Side-chain replacements in a nanobody against a plant U-box domain

The starting design is a 119-residue nanobody modelled against the U-box domain of Arabidopsis thaliana U-box domain-containing protein 18.

Target sequence: LKVEDLLCPISLEIMTDPVVIETGHTYDRSSITKWFGSGNITCPITGKILTSTELVDNVSVRQVIRKHCKTNGIV

Starting design: EVQLVESGGGLVQAGGSLRLSCAASGFTDSRDGMGWYRQAPGKQRVVVASIITPDFGNYANSVKGRFTISRDNAKNTVYLQMNSLKPEDTAVYYCARNSSRGGRQYLSWGQGTQVTVSS

Here is the predicted structure of the unmutated complex.
Amino acid sequence: LKVEDLLCPISLEIMTDPVVIETGHTYDRSSITKWFGSGNITCPITGKILTSTELVDNVSVRQVIRKHCKTNGIV
Amino acid sequence: EVQLVESGGGLVQAGGSLRLSCAASGFTDSRDGMGWYRQAPGKQRVVVASIITPDFGNYANSVKGRFTISRDNAKNTVYLQMNSLKPEDTAVYYCARNSSRGGRQYLSWGQGTQVTVSS
């Protein structure tokens, strides 16, 4: 995976707590929670109006991020 | 292909202000993430600020309250207003654009603009 795949589309930082929304896109929990908390009910990338703001852990992306950070000396 | 051109860098004394601009050419999508990264000498490139919609910006803790990101979709331009500058803000600042295609993210970079803050 490229480092770009590990970035939150909202913050542009490497995610620490990746979660998936209804559209299947992954964001950092803190960033997408702030987005929803600002009154947005859309997917930030696609603009699609969501029927649920439920967040599901993206365990596989979290594991890839942990390996990337360990390999590159990032805590 | 998108090209990003940064401008507005320079030398400024601590406590001063600068406004960086990034003009995007080529196809743009108003939903693409835009942002600013910086790289200080001997350090890794890190995010400073990002923005998706004009009213939704995000900031690194080190710059909150001092920097403001904004975007003008009509001009395909993103701005970084930098106030209360400190010597530790000295870096090359890069404009970045994060596009999503087919479930993958593609990050584009500009050439960078030098910001030097003297004490």

Numbering runs sequentially along each chain, without an antibody scheme. The binder's Tyr37, Val47, Ser50 and Asn98 gather around the target loop from Ile10 to Glu13. CDR2 covers the target helix bearing Lys34 and Trp35, CDR1 reaches target Thr46, and CDR3 lies along target Glu4 to Leu7. All structures and binding effects here are computed, and would need confirming by experiment.

Trial 1 makes Arg104Leu in CDR3, where the arginine forms a salt bridge with target Asp5 but sits near the like charge of Lys2. The variant's predicted affinity is probably lower than the start's. The leucine finds no steady partner and binder Gln105 lets go of target Glu4, losses that seem to outweigh any relief from repulsion.

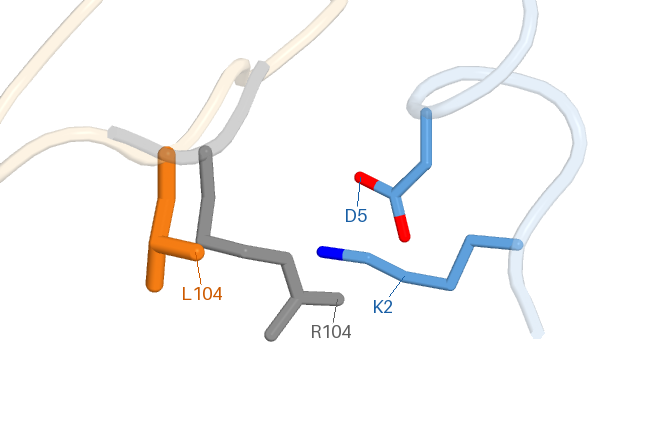
Arg104Leu near target Lys2 and Asp5, with the old side chain gray, the new one orange and target residues blue. In every panel, a dashed line is a polar contact in that particular model; the text follows the consensus of the predictions, so the two can differ.

Trial 2 pairs Arg31Phe with Gln105Arg. Arg31 hydrogen-bonds to the target backbone at Thr46, and Gln105 does so at Glu4 and Leu7. With both replacements, predicted affinity probably falls below the start's. No reliable pose emerges, so contacts cannot explain why.

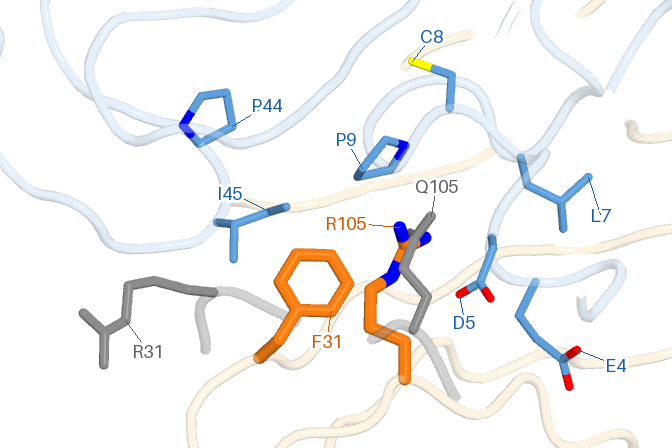
Arg31Phe and Gln105Arg with target Glu4, Leu7, Pro44 and Ile45.

Trial 3 combines Ser100Met, at a serine touching target Ile45, with Gln105Asn, which shortens the amide bonded to target Glu4 and Leu7. Against the start, the prediction is probably worse. Yet Asn105 keeps those bonds, Met100 adds target Pro9 and binder Leu107 gains target Leu7, so the contacts offer no clear cause.

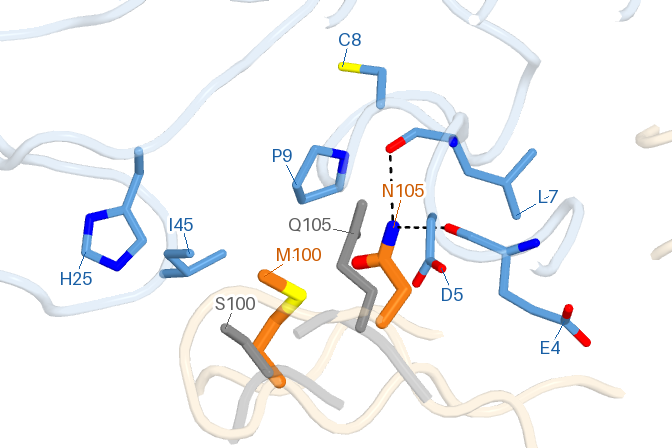
Ser100Met and Gln105Asn with target Glu4, Leu7, Pro9 and Ile45.

Trial 4 makes Gln105Arg alone, again removing the amide that holds the target backbone. Predicted binding deteriorates relative to the start, and the pose is uncertain. A long, charged side chain may fit this stretch of backbone less neatly.

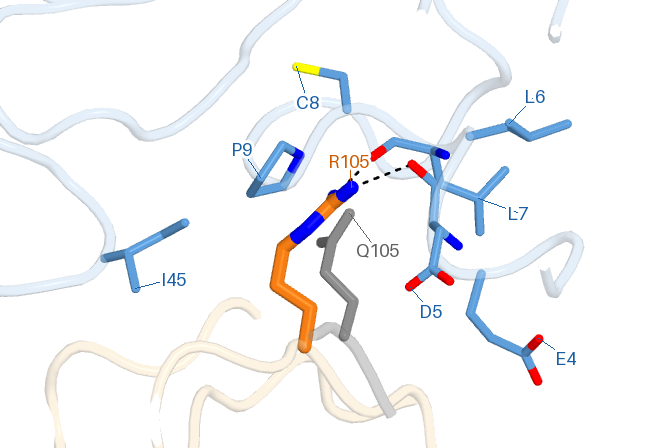
Gln105Arg beside target Glu4 through Pro9 and Ile45.

Trial 5 joins Thr53Leu, at a contact with target Trp35, to Leu107Arg, at a contact with target Glu4. The modelled association is far weaker than in the start, which remains the best design so far. With no dependable pose, the cost cannot be assigned to either replacement.

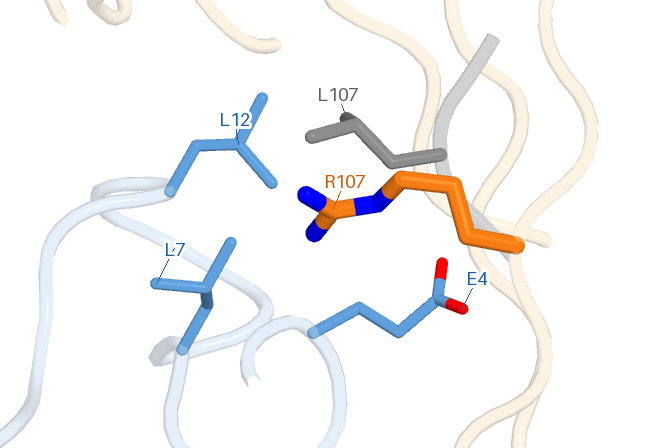
Leu107Arg with target Glu4, Leu7 and Leu12.

Trial 6 makes Gly33Ala in CDR1 and Ser100His in CDR3. The glycine has no steady contact, while the serine meets target Ile45. This binder is a stronger predicted hit than the start, and both replacements carry forward. Ala33 rests on target Leu12, and His100 spans target Pro9 and Ile45. Covering more nonpolar surface plausibly helps, though the two contributions cannot be separated.

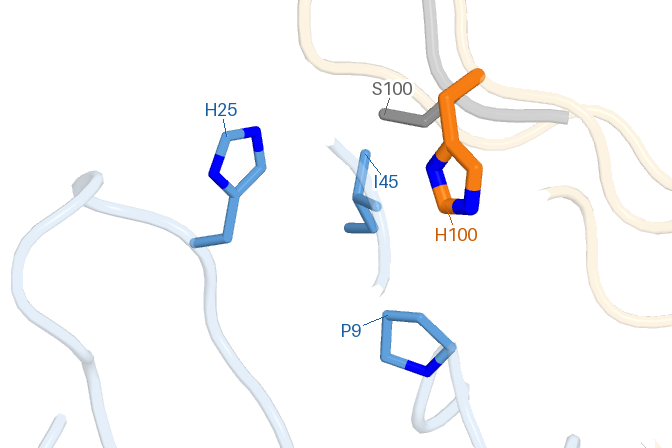
Ser100His with target Pro9, His25 and Ile45.

Trial 7 makes Asn98Ile and Leu107Arg, at CDR3 residues lying against target Leu12 and Glu4 respectively. Predicted affinity is slightly higher than in the best design so far, and both are kept. Ile98 stays on Leu12, and Arg107 shifts to target Leu7. Binder Val47 gains contact with Leu12 as binder Ala33 loses it. A hydrocarbon probably suits that leucine better than an amide, but neither replacement is isolated.

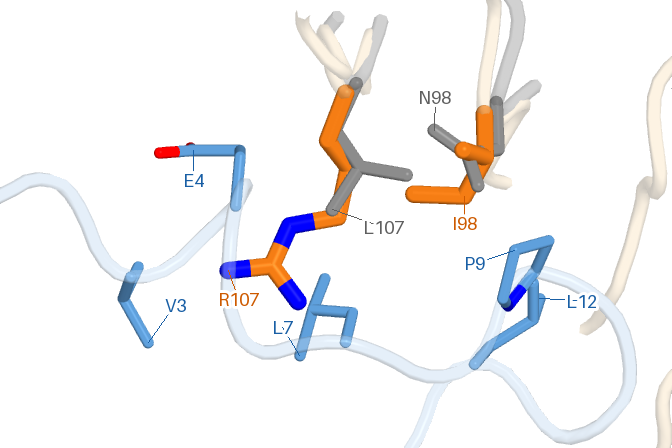
Asn98Ile and Leu107Arg with target Glu4, Leu7, Pro9 and Leu12.

Trial 8 combines Gly57Pro with Arg107Leu. The glycine's backbone hydrogen-bonds to target Lys34, and the arginine leans on target Leu7. Predicted affinity stays about where it was, and neither is kept. Pro57 only grazes Lys34, while Leu107 touches target Glu4 and Leu7 and binder Ile98 spreads onto Leu7 and Pro9. Gains in packing may offset the lost bond.

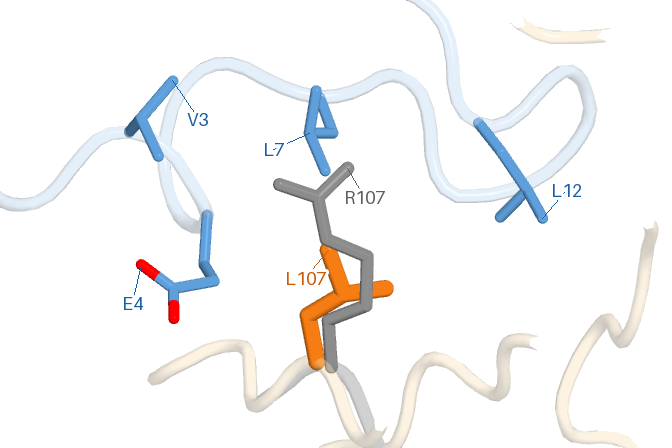
Arg107Leu with target Val3, Glu4, Leu7 and Leu12.

Trial 9 makes Arg104Leu and Arg107Leu, removing arginines that here rest against target Asp5 and Leu7. The prediction is roughly equivalent to the best design so far, which stands. Leu104 again has no steady partner, but Leu107 adds target Glu4 and binder Ile98 adds target Leu7 and Pro9, perhaps compensating.

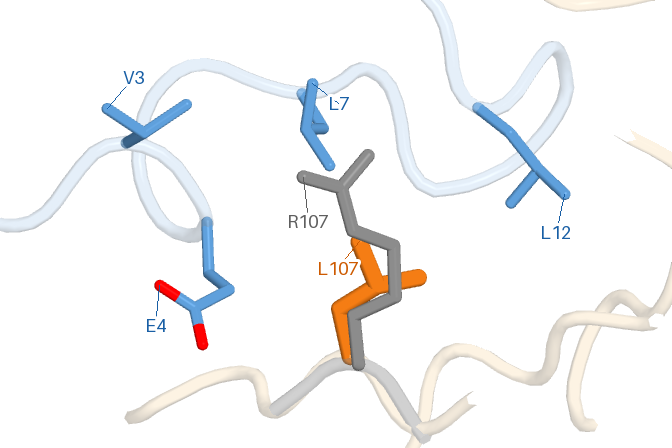
Arg107Leu among target Val3, Glu4, Leu7 and Leu12.

Trial 10 makes Tyr106Lys, at a CDR3 residue with no lasting target contact. Predicted binding deteriorates, so the tyrosine stays. The lysine merely brushes target Glu4, which loses its packing with binder Gln105 and gains a bond to the backbone of binder Arg107. The tyrosine may help shape the loop, though the contacts do not settle this.

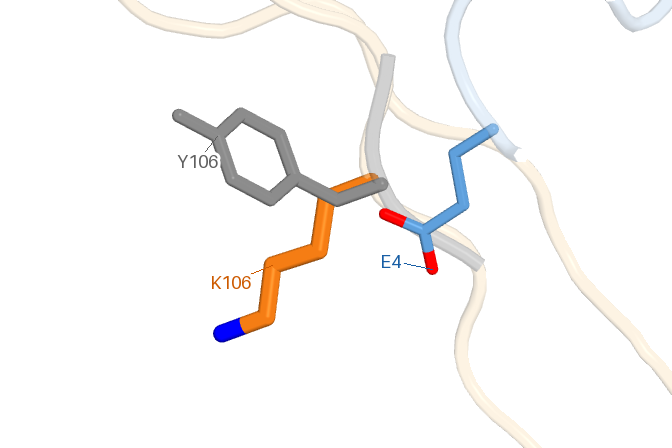
Tyr106Lys near target Glu4.

Trial 11 makes Phe56Thr in CDR2, where the ring lies across target Lys34, Trp35 and Ser38. The modelled association is weaker than in the best design so far. Threonine retains only Trp35, and is presumably too small to cover this face of the helix.

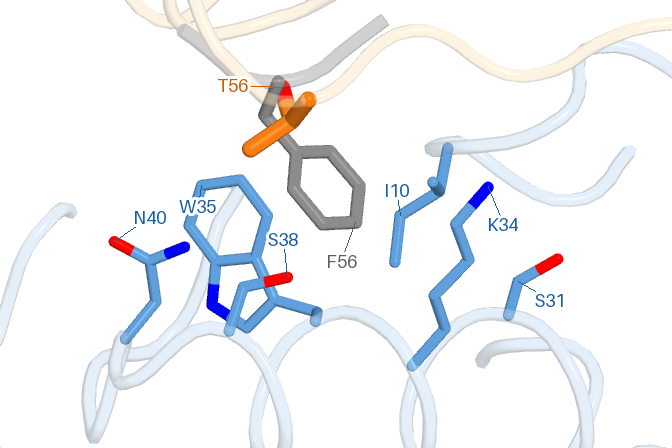
Phe56Thr with target Ile10, Lys34, Trp35 and Ser38.

Trial 12 pairs Arg31Ser, at the contact with target Thr46, with Gly57Asp, at the backbone bond to target Lys34. This binder is a far weaker predicted hit than the best design so far. It cannot be placed reliably, leaving the cause open, although an acid near a lysine might have looked attractive.

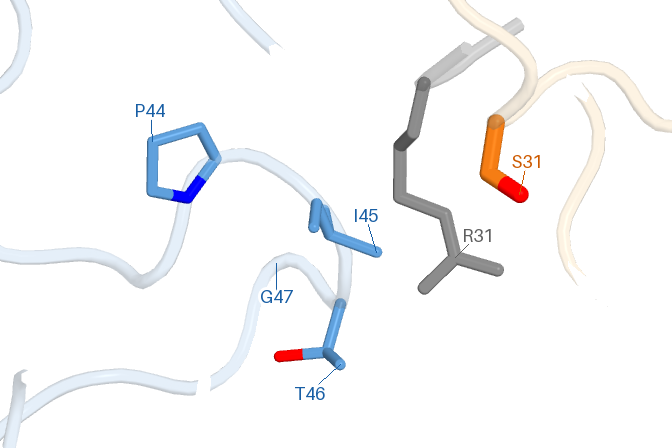
Arg31Ser beside target Pro44, Ile45, Thr46 and Gly47.

Trial 13 makes Phe56Trp, enlarging the ring that covers target Lys34, Trp35 and Ser38. Predicted affinity is slightly lower, so phenylalanine stays. Tryptophan keeps these partners, but binder Gly57 and Asn58 lose their hydrogen bonds to Lys34, and binder Thr53 leaves Trp35. The extra bulk seems to displace its neighbours.

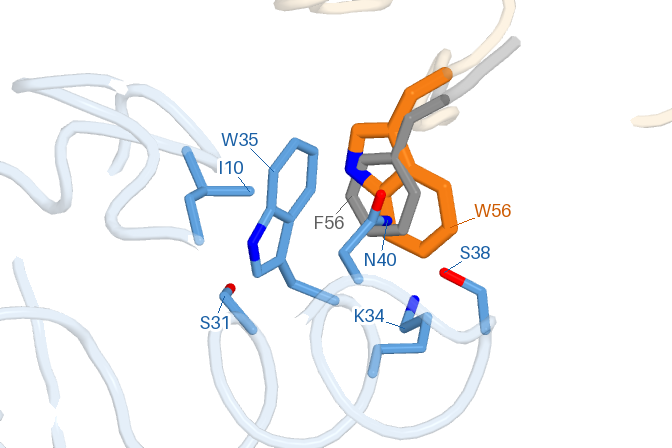
Phe56Trp with target Ile10, Lys34, Trp35 and Ser38.

Trial 14 makes Ser50Met and Asn58Glu in CDR2. The serine bonds to the backbone of target Ile10 and nestles against Ser11 and Leu12, while the asparagine bonds to target Lys34. Predicted affinity falls far below that of the best design so far, with no trustworthy pose. Methionine cannot reproduce the hydroxyl's bond and may crowd the loop, but the glutamate could also be responsible.

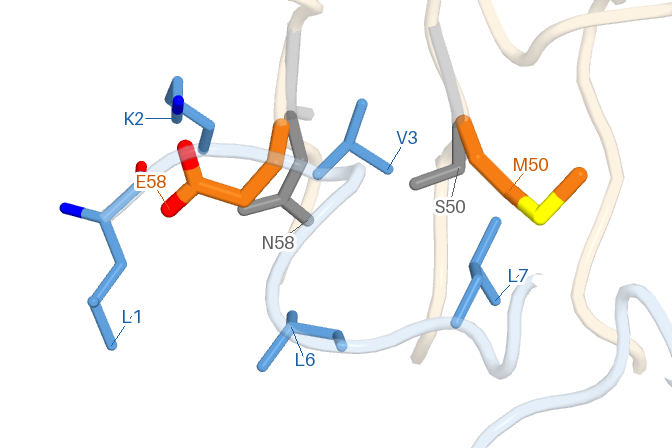
Ser50Met and Asn58Glu, with the old binder laid onto the new pose, near target Leu1, Lys2, Val3, Leu6 and Leu7.

Trial 15 combines Ala33Trp with Thr53Tyr. The alanine lightly skims target Pro9, Ile10 and Leu12, and the threonine meets target Trp35. Against the best design so far, the prediction is far worse. The pose is unresolved, so a lack of room for one or both rings is only a guess.

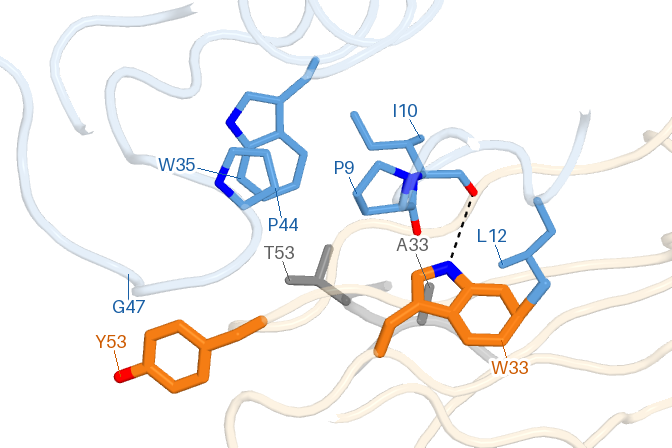
Ala33Trp and Thr53Tyr with target Pro9, Ile10, Leu12 and Trp35.

Trial 16 makes Ile98Leu, moving a branch in the side chain that touches target Leu12. Predicted binding improves greatly, and this becomes the best design so far. Leu98 bridges target Leu7 and Leu12, and binder Ala33 settles back onto Leu12. Since the isomers match in size, shape is the likely reason: branching farther from the backbone seems to fit better between the target's leucines.

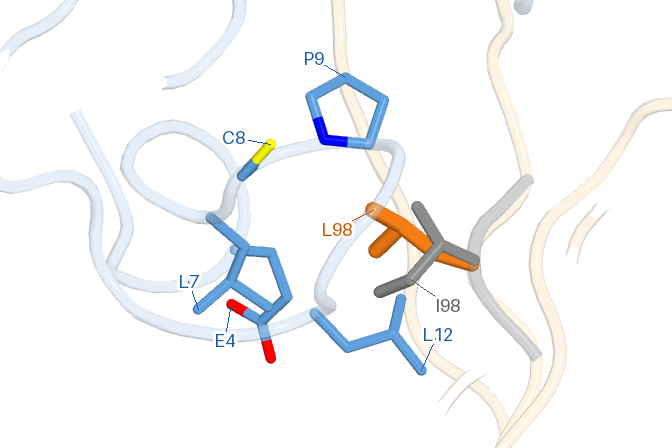
Ile98Leu with target Leu7, Pro9 and Leu12.

Trial 17 makes Gln105Arg in this new setting, where the glutamine bonds to the target backbone at Glu4 and Leu7 and, through its own backbone, to target Asp5. The modelled association is weaker, so glutamine stays. Arg105 lies against target Glu4 and Pro9 but keeps only the Leu7 bond, and binder Arg104 and Arg107 lose their salt bridges to Asp5 and Glu4. Another positive charge here may upset the whole polar network.

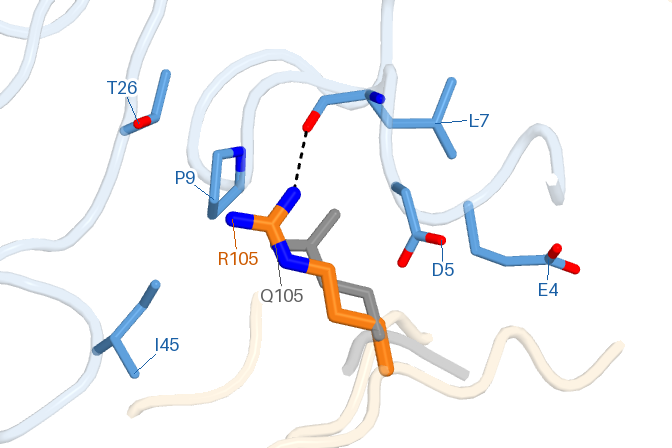
Gln105Arg with target Glu4, Asp5, Leu7 and Pro9.

Trial 18 makes Ile52Leu and His100Tyr. The isoleucine touches target Ile10 and Trp35, and the histidine target Pro9 and Ile45. This binder is a comparable predicted hit to the best design so far, and is not adopted. Leu52 adds target Pro44, while Tyr100 trades Pro9 for target His25, suggesting a roughly even exchange.

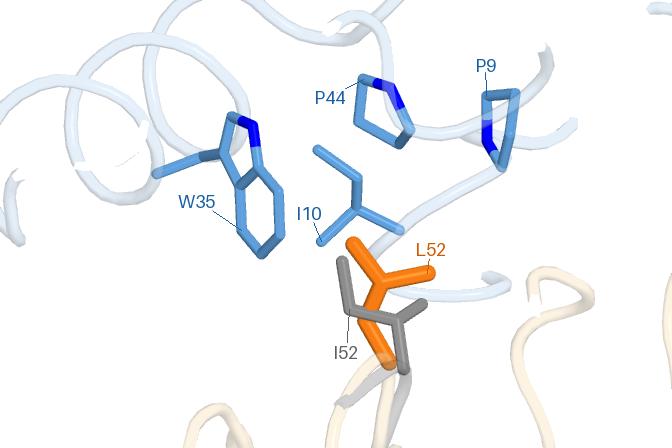
Ile52Leu with target Pro9, Ile10, Trp35 and Pro44.

The best design overall is that of trial 16, which differs from the start by Gly33Ala, Asn98Leu, Ser100His and Leu107Arg. It is predicted to bind far better than the start, with a confidently modelled interface.

Final design: EVQLVESGGGLVQAGGSLRLSCAASGFTDSRDAMGWYRQAPGKQRVVVASIITPDFGNYANSVKGRFTISRDNAKNTVYLQMNSLKPEDTAVYYCARLSHRGGRQYRSWGQGTQVTVSS

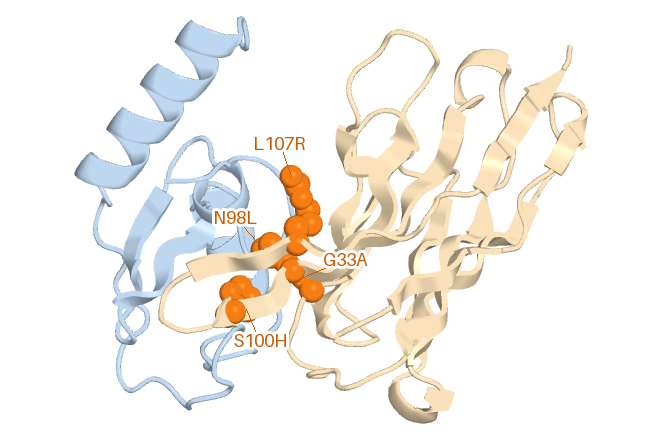
The whole final complex, with the target pale blue, the binder pale orange and side chains that differ from the start as orange spheres.

The predictions favor a closely fitted nonpolar centre over target Leu7 and Leu12, with leucine at binder position 98 as the clearest preference and a small alanine at 33. Binder Tyr37 and Ser50 hydrogen-bond to the target loop's backbone, and binder His100 covers target Pro9 and Ile45. On the target helix, phenylalanine at binder position 56 is favored, broad enough to cover Trp35 while letting binder Gly57 and Asn58 reach Lys34. At the target's acidic Glu4 and Asp5, the favored design holds the backbone with Gln105 and forms salt bridges through Arg104 and Arg107, although paired leucines at 104 and 107 fare comparably in one setting.

The predictions argue against arginine at binder position 105, lysine at 106, and threonine or, mildly, tryptophan at 56. Bulk at 33, 50 or 53, acids at 57 or 58, and loss of Arg31 also deserve caution, though that evidence comes only from paired replacements.